Q: One phenylalanine on a helix stands out at the site I'm asking about. It belongs to PqqD, the Coenzyme PQQ synthesis protein D from Eubacteriales, which helps make the redox cofactor PQQ. The binder is a 122-residue nanobody, numbered sequentially along the chain.
Target sequence: MSTKVKNYLDFIPIKNENIAWVEDSFGIVTLEITRNTLFDVIAQKAFKVPQKSYVKLDRHGSFVWKCIDNNKSVYELSKDVKGHFANDAEPLIERLIEFITILESNRFVKFKKGGK
Starting binder sequence: QVQLVESGGGVVQAGGSLRLSCAASGSTGPPIRMAWYRQAPGNVRRLVAAINSRTGTTNYEDSVRGRFTISRDNAENTVSLQMNSLKPEDTAIYYCNVQFKMPPWGGVIESWGQGTQVTVSS

The two are predicted to dock like this:
């Protein structure tokens, strides 16, 4: 396990409080994004027009999202995923890191700063 | 992150034509569904036309069937709406809607454009 992967596993994802989300009766999570892009700035010469996106997660993503409690590290989340999905999540560490990175890139989560 | 750029709106006389275009950029993968919705003043946003990006299957609101044609450029992630025989009732803000598959575990992303005004005068 490389030093970069080890450091990433210690990160603690924090849900962005401004992201609305809902869970359906099957446990599937949908996230809502409202974006202000560079294109939005150009359009604001006339009127402000919000752009919205929705992300419907699959079974694995929905489970991970619900497990994020703003205290568990990525490593601790990997234990939850392994415990729930067993081999159905493999290759687990790679997929989890990729998923959390996508969440962070889309501002669904951020990483907790050092300290308490 | 996905950006949708809409164009082609404007003011046209009844019986005229307009072509709306929406290009998707900044990508997580090819679209799985592309669609146009519209919202007239005082009304909810409603589906106008949709196209399945894989099969090419289309769906139209009854009031536009035979007048509007949705199409997709497979090479450029662009969806278009050709609007013929326009009526004052077609006056609305038209919104592009695109769905993408986001692996792993991310499921489906749905993104909306900012809207383009279409005004049909009598």
What surrounds that phenylalanine, and what kind of evidence do we have?

A: It is the target's F99. Its helical neighbours include the apolar L92, L96 and I102 and the charged R95 and E98. Nearby are a strand, K52 to K56, and a loop with L57 and D58, leading to H60 and G61. Structures and outcomes here are computed, not measured: a model's view of each interface settles the verdict, and no assay has tested it. Whether any design really binds is unknown. The starting nanobody, our first reference, has no confidently predicted pose.

Q: Take the first variant, P103I, V108L and I109L, all in the binder's CDR3 loop. How does it fare?

A: Predicted binding is essentially unchanged, so the reference stays. Neither version is placed with confidence on the target, so there are no contacts to compare. All three mutations swap one apolar residue for another, and the model gives no basis for judging them singly.

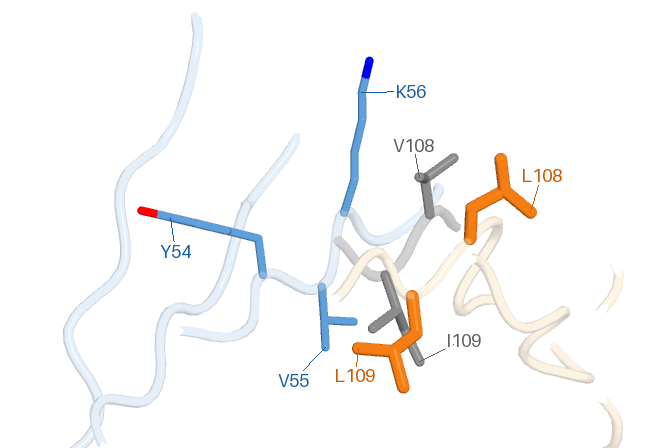
V108L and I109L in the binder near target residues Y54, V55 and K56, with old side chains gray, new ones orange and the target's residues blue. The close-ups each come from a single predicted structure, whose polar contacts are dashed; only those that persist from model to model count as bonds in the text.

Q: What does G106A do, in the same loop?

A: Predicted binding is greatly improved, and G106A is carried forward. With glycine there is no reliable pose; with alanine there is one, and A106 rests against the target's F99 and I102. The mutation is alone, so the gain is its own. A likely reason is that the added methyl gives these apolar side chains something apolar to meet.

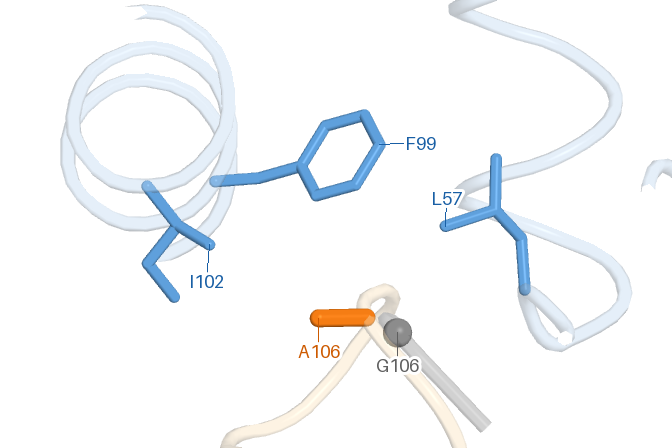
G106A in the binder, with target residues L57, F99 and I102.

Q: Next come W105H and G107Q, on either side of A106. What happens?

A: The variant ranks far lower, and the reference stays. There, W105 makes two backbone hydrogen bonds to D58, one of them backbone to backbone, while its ring covers H60, V64, V81, A89, R95, L96 and F99. G107 only grazes K56, L57 and D58. The variant has no confident pose. Histidine is smaller and more polar than tryptophan, which may suit this largely apolar surface less well, but G107Q could share the blame.

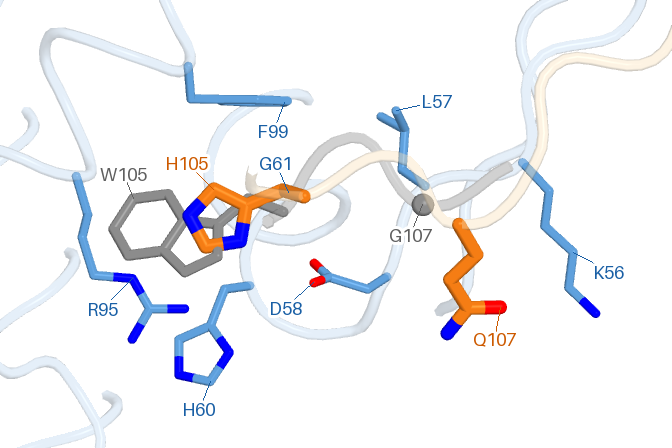
W105H and G107Q in the binder, with target residues K56, L57, D58, H60, G61, R95 and F99.

Q: And I109V with S111R, further along CDR3?

A: Predicted binding is much reduced, and neither mutation is kept. In the reference, I109 sits against S53 and V55 on the target's strand, and S111 hydrogen-bonds to S53. The variant loses its confident pose, and both contacts with it. Arginine is far larger than serine and charged, so it may not fit where S111 sits; the share due to I109V is unknown.

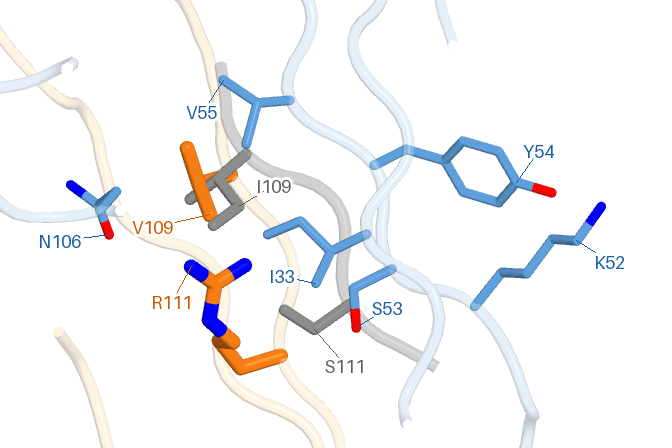
I109V and S111R in the binder, with target residues I33, K52, S53, Y54, V55 and N106.

Q: What about G107A together with V108I?

A: This ranks far lower, so the reference is unchanged. G107 touches K56, L57 and D58 only lightly, and V108 pairs with K56 backbone to backbone. No confident pose survives the two mutations. Both add only a little apolar bulk, perhaps more than the loop tolerates here, though the pair doesn't show which one matters.

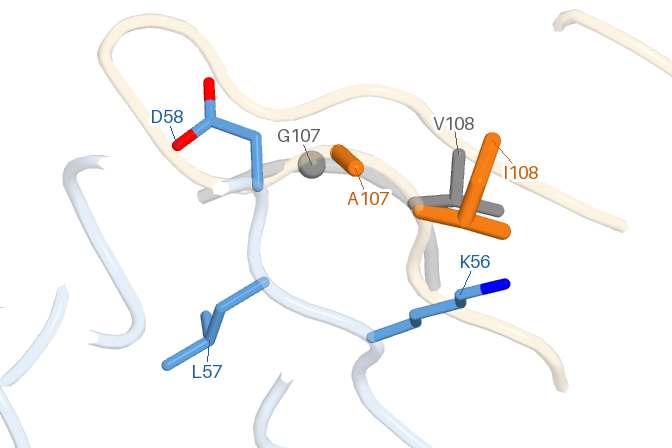
V108I and G107A in the binder, with target residues K56, L57 and D58.

Q: How does the triple variant W105Y, G107D and I109V do?

A: Predicted binding falls a long way, and the reference stays. A pose remains, but Y105 keeps only one of the two hydrogen bonds to D58 and covers less of the helices, chiefly H60, G61, R95 and F99. V109 keeps V55 but loses S53, and A106 lets go of F99 and I102. D107 gains a backbone hydrogen bond with K56, yet lies close to D58. Two negative charges side by side probably count against it, though the three mutations can't be separated.

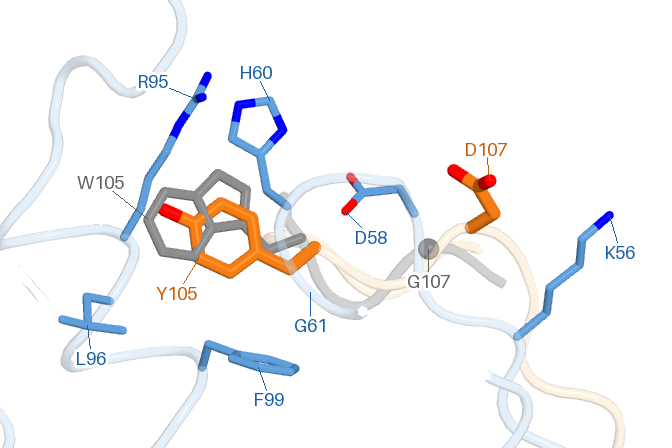
W105Y and G107D in the binder, with target residues K56, D58, H60, G61, R95, L96 and F99.

Q: Then W105T with A106Y?

A: It ranks far lower and isn't adopted. The tryptophan's broad contact with the helices and the alanine's touch on F99 and I102 both disappear along with the confident pose. Threonine is too small to cover what tryptophan covers, a plausible cause, but A106Y changes the neighbouring position at the same time.

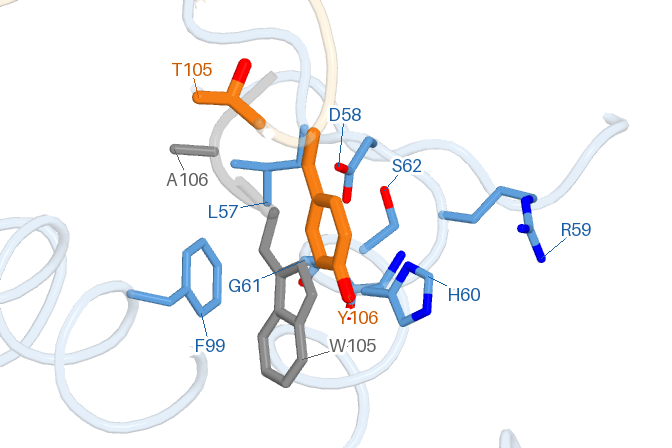
W105T and A106Y in the binder, laid onto the earlier design's pose, with target residues L57, D58, R59, H60, G61, S62 and F99.

Q: What do A106K, V108R and I109L do together?

A: Predicted binding is much reduced, so the reference holds. Oddly, many contacts persist. K106 still meets F99 and I102 and adds V55 and L57, while R108 keeps the backbone pairing with K56. L109 only brushes S53, Y54 and V55, and W105 loses V81. Two new positive charges may be unwelcome, but the contacts don't fully explain so large a drop.

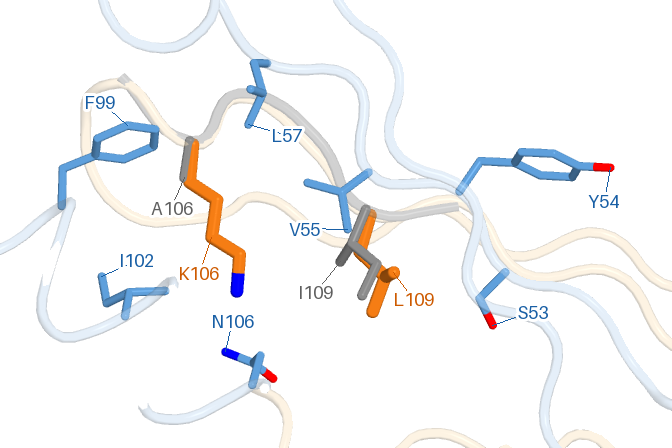
A106K and I109L in the binder, with target residues S53, Y54, V55, L57, F99, I102 and N106.

Q: E110D is a single mutation that keeps the negative charge. What is its effect?

A: The variant ranks far lower, and E110 stays. In the reference, E110 pairs with the target's Y54 backbone to backbone; with aspartate, the confident pose is gone. The side chain is one carbon shorter, but it isn't what makes the recorded contact, so the contacts leave this loss unexplained.

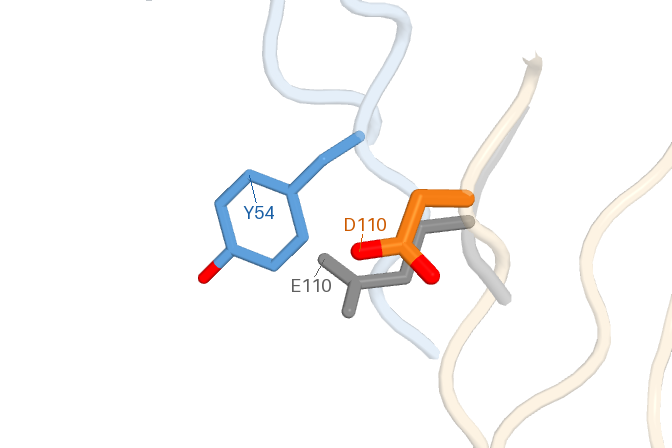
E110D in the binder, with target residue Y54.

Q: Now Q99I, near the start of CDR3, with V108T.

A: Predicted binding is improved, and both mutations join the reference. Residue 99 has no steady contact with the target before or after. T108 keeps the backbone pairing with K56 that V108 made, and the backbone of W112 loses a hydrogen bond to Q51. Nothing in these contacts explains the gain, and it can't be assigned to either mutation.

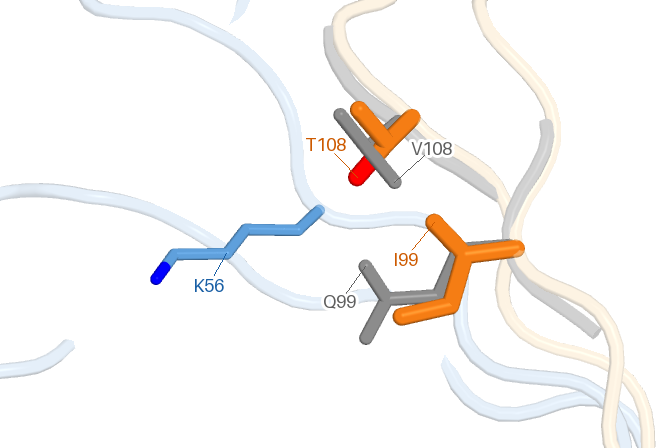
V108T and Q99I in the binder, with target residue K56.

Q: How about P103L, P104R and I109T?

A: This variant ranks lower, though not drastically, and the reference stays. L103 keeps I102 and adds E98. R104 forms a salt bridge with E98 but also lies against R95. T109 keeps V55 and loses S53. Elsewhere, W105 trades V81 for D58, and the side chain of Q114 gains a hydrogen bond to the backbone of V49. Repulsion between R104 and the target's R95 may offset the salt bridge, but the three mutations arrive together.

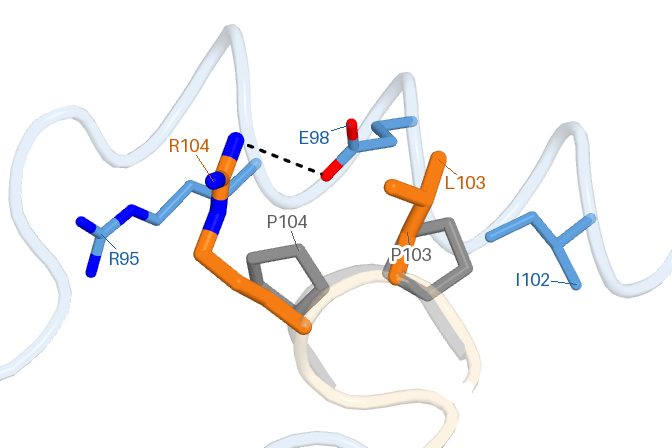
P104R and P103L in the binder, with target residues R95, E98 and I102.

Q: What if W105 alone becomes phenylalanine, W105F?

A: Predicted binding is about the same, so the reference keeps its tryptophan. F105 holds both backbone hydrogen bonds to D58 and still covers H60, V64, A89, R95, L96 and F99. It gives up V81, picks up G61 and L92, and A106 loses I102. Phenylalanine is also a large apolar aromatic, which probably explains why it can stand in.

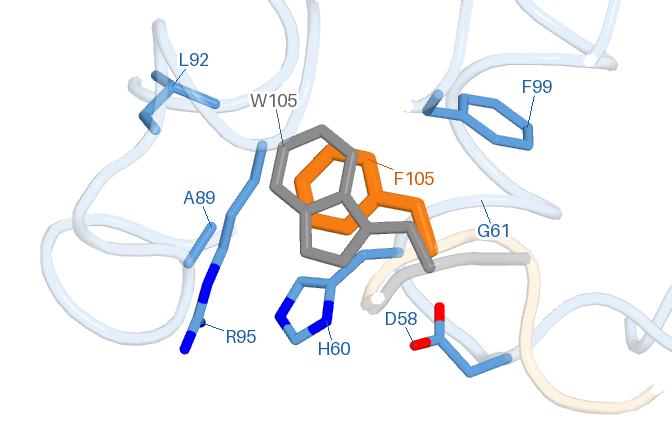
W105F in the binder, with target residues D58, H60, G61, A89, L92, R95 and F99.

Q: G29N and P31I, in CDR1, come with I109L in CDR3. What changes?

A: The variant ranks higher, and all three mutations are carried forward. Neither CDR1 position has a steady target contact in either version. I109 sits against S53 and V55; L109 touches more residues, I33, S53, Y54 and V55, but only lightly. That is a modest change, so the contacts don't settle where the improvement comes from.

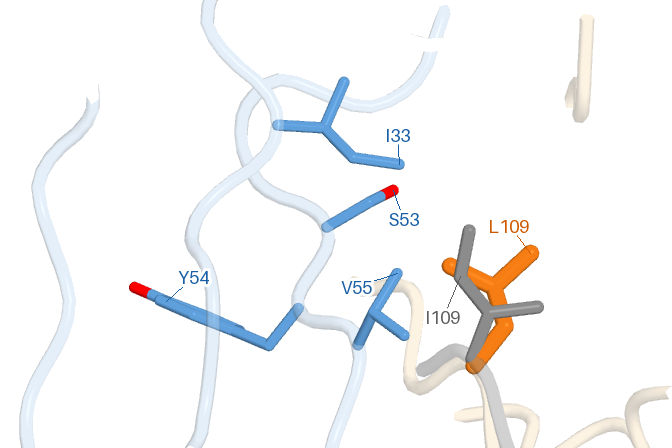
I109L in the binder, with target residues I33, S53, Y54 and V55.

Q: And P103Y by itself?

A: Predicted binding is much reduced, and P103 stays. The proline lies against E98 and I102, while the tyrosine barely reaches I102. P104 takes up contact with E98 and W105 with D58, but W105 loses one of its two hydrogen bonds there. Tyrosine is much bulkier than proline and may simply fit poorly at this spot.

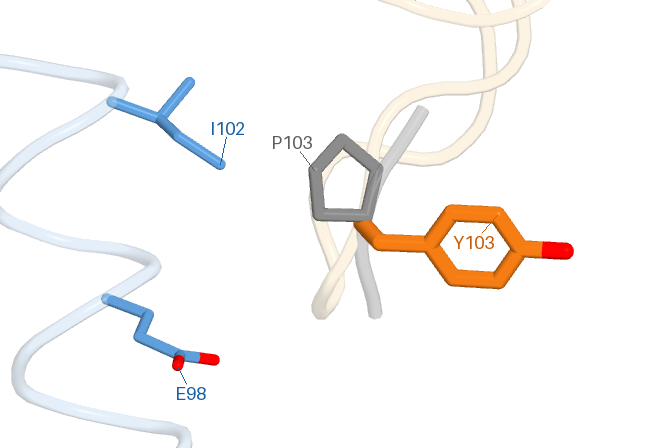
P103Y in the binder, with target residues E98 and I102.

Q: What do W105L and G107S do?

A: The pair ranks lower, and the reference is kept. L105 retains the backbone pairing with D58 but not the second hydrogen bond, and its reach shrinks to H60, G61, R95 and F99. S107 gains a backbone hydrogen bond with K56, while A106 loses both F99 and I102. Leucine is apolar but lacks a broad ring, which may be why it covers less. G107S may contribute too.

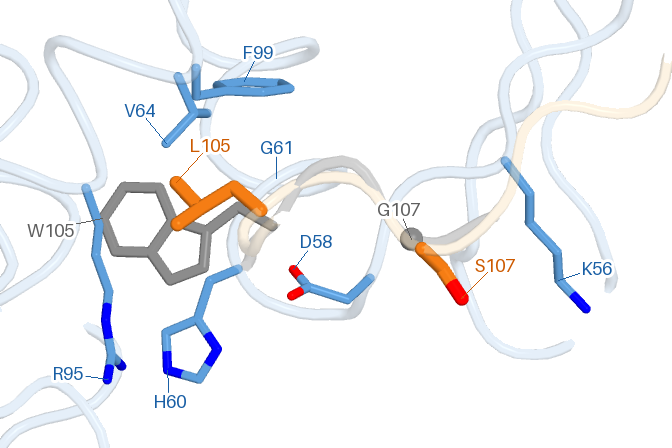
W105L and G107S in the binder, with target residues K56, D58, H60, G61, V64, R95 and F99.

Q: Next, L109M with E110M?

A: Predicted binding is unchanged, to a close approximation, so neither is adopted. M109 sits against I33 and V55, and M110 keeps the backbone pairing with Y54. Methionine is flexible and apolar, like the leucine it replaces at 109. At 110, the pairing evidently doesn't need a negative side chain in the model.

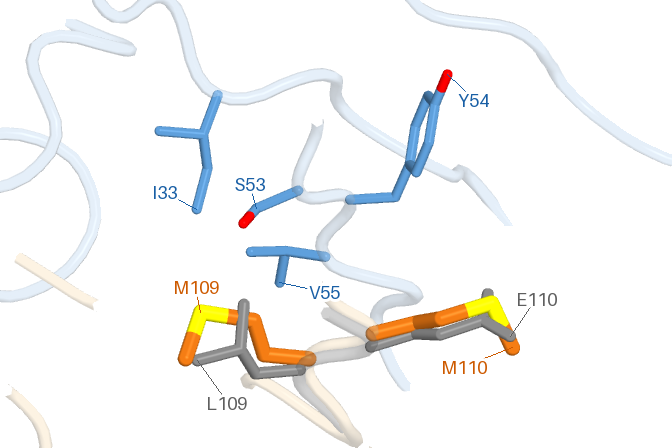
L109M and E110M in the binder, with target residues I33, S53, Y54 and V55.

Q: And W105Y, this time alone?

A: It ranks about level with the reference, which stays as it is. Y105 keeps both backbone hydrogen bonds to D58 and contact with H60, V64, R95, L96 and F99. It gains G61 and loses V81 and A89. Tyrosine still offers a large aromatic ring, probably enough to hold this surface.

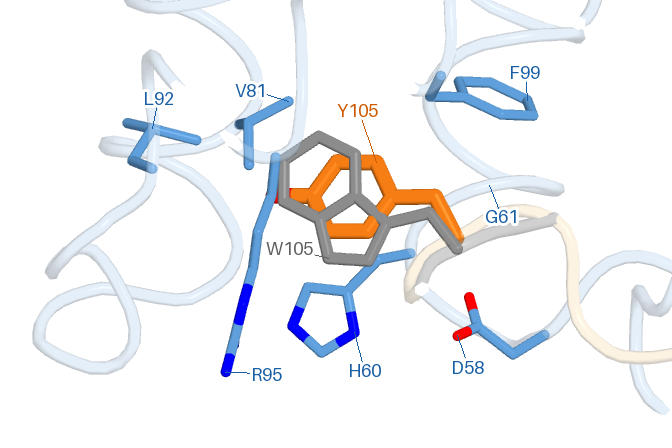
W105Y in the binder, with target residues D58, H60, G61, V81, L92, R95 and F99.

Q: Which design ends up best?

A: It is the reference carrying G29N, P31I, Q99I, G106A, V108T and I109L. It ranks far higher than the start, and its modelled interface is confident.
Final binder sequence: QVQLVESGGGVVQAGGSLRLSCAASGSTNPIIRMAWYRQAPGNVRRLVAAINSRTGTTNYEDSVRGRFTISRDNAENTVSLQMNSLKPEDTAIYYCNVIFKMPPWAGTLESWGQGTQVTVSS

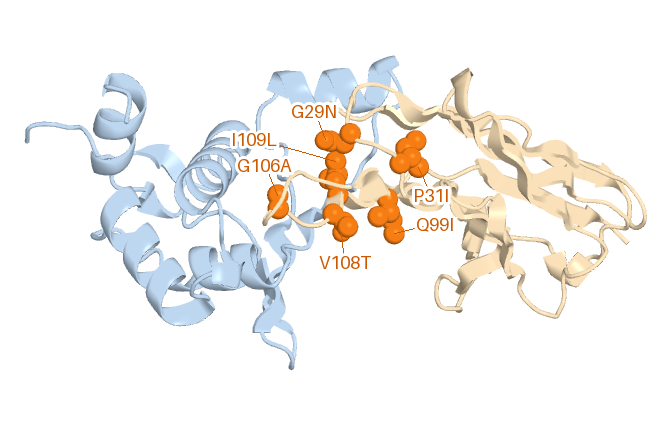
The whole final complex, with the target pale blue, the binder pale orange and the side chains that differ from the start as orange spheres.

Q: So what does this target want from a binder?

A: The predictions favor a CDR3 that fills the apolar helical surface around F99 and runs its backbone along the strand from K52 to K56. Position 105 is central and wants a large aromatic: tryptophan, phenylalanine and tyrosine rank alike when changed alone, while histidine, threonine and leucine appear only in losing pairs. Position 106 wants something small and apolar against F99 and I102; alanine is the clearest single gain, and lysine and tyrosine appear only in losing combinations. Proline suits 103, beside E98 and I102, and tyrosine there is costly.

Glycine looks safest at 107, since every replacement ranks lower, though none is tested alone. Threonine at 108 and leucine at 109 belong to the best design, but their own effects are not isolated. At 110, avoid aspartate; glutamate works, and methionine is tolerated alongside L109M. Serine at 111 hydrogen-bonds to S53, and arginine there is doubtful. Be wary of adding charge near D58 or R95, where a matching charge already waits.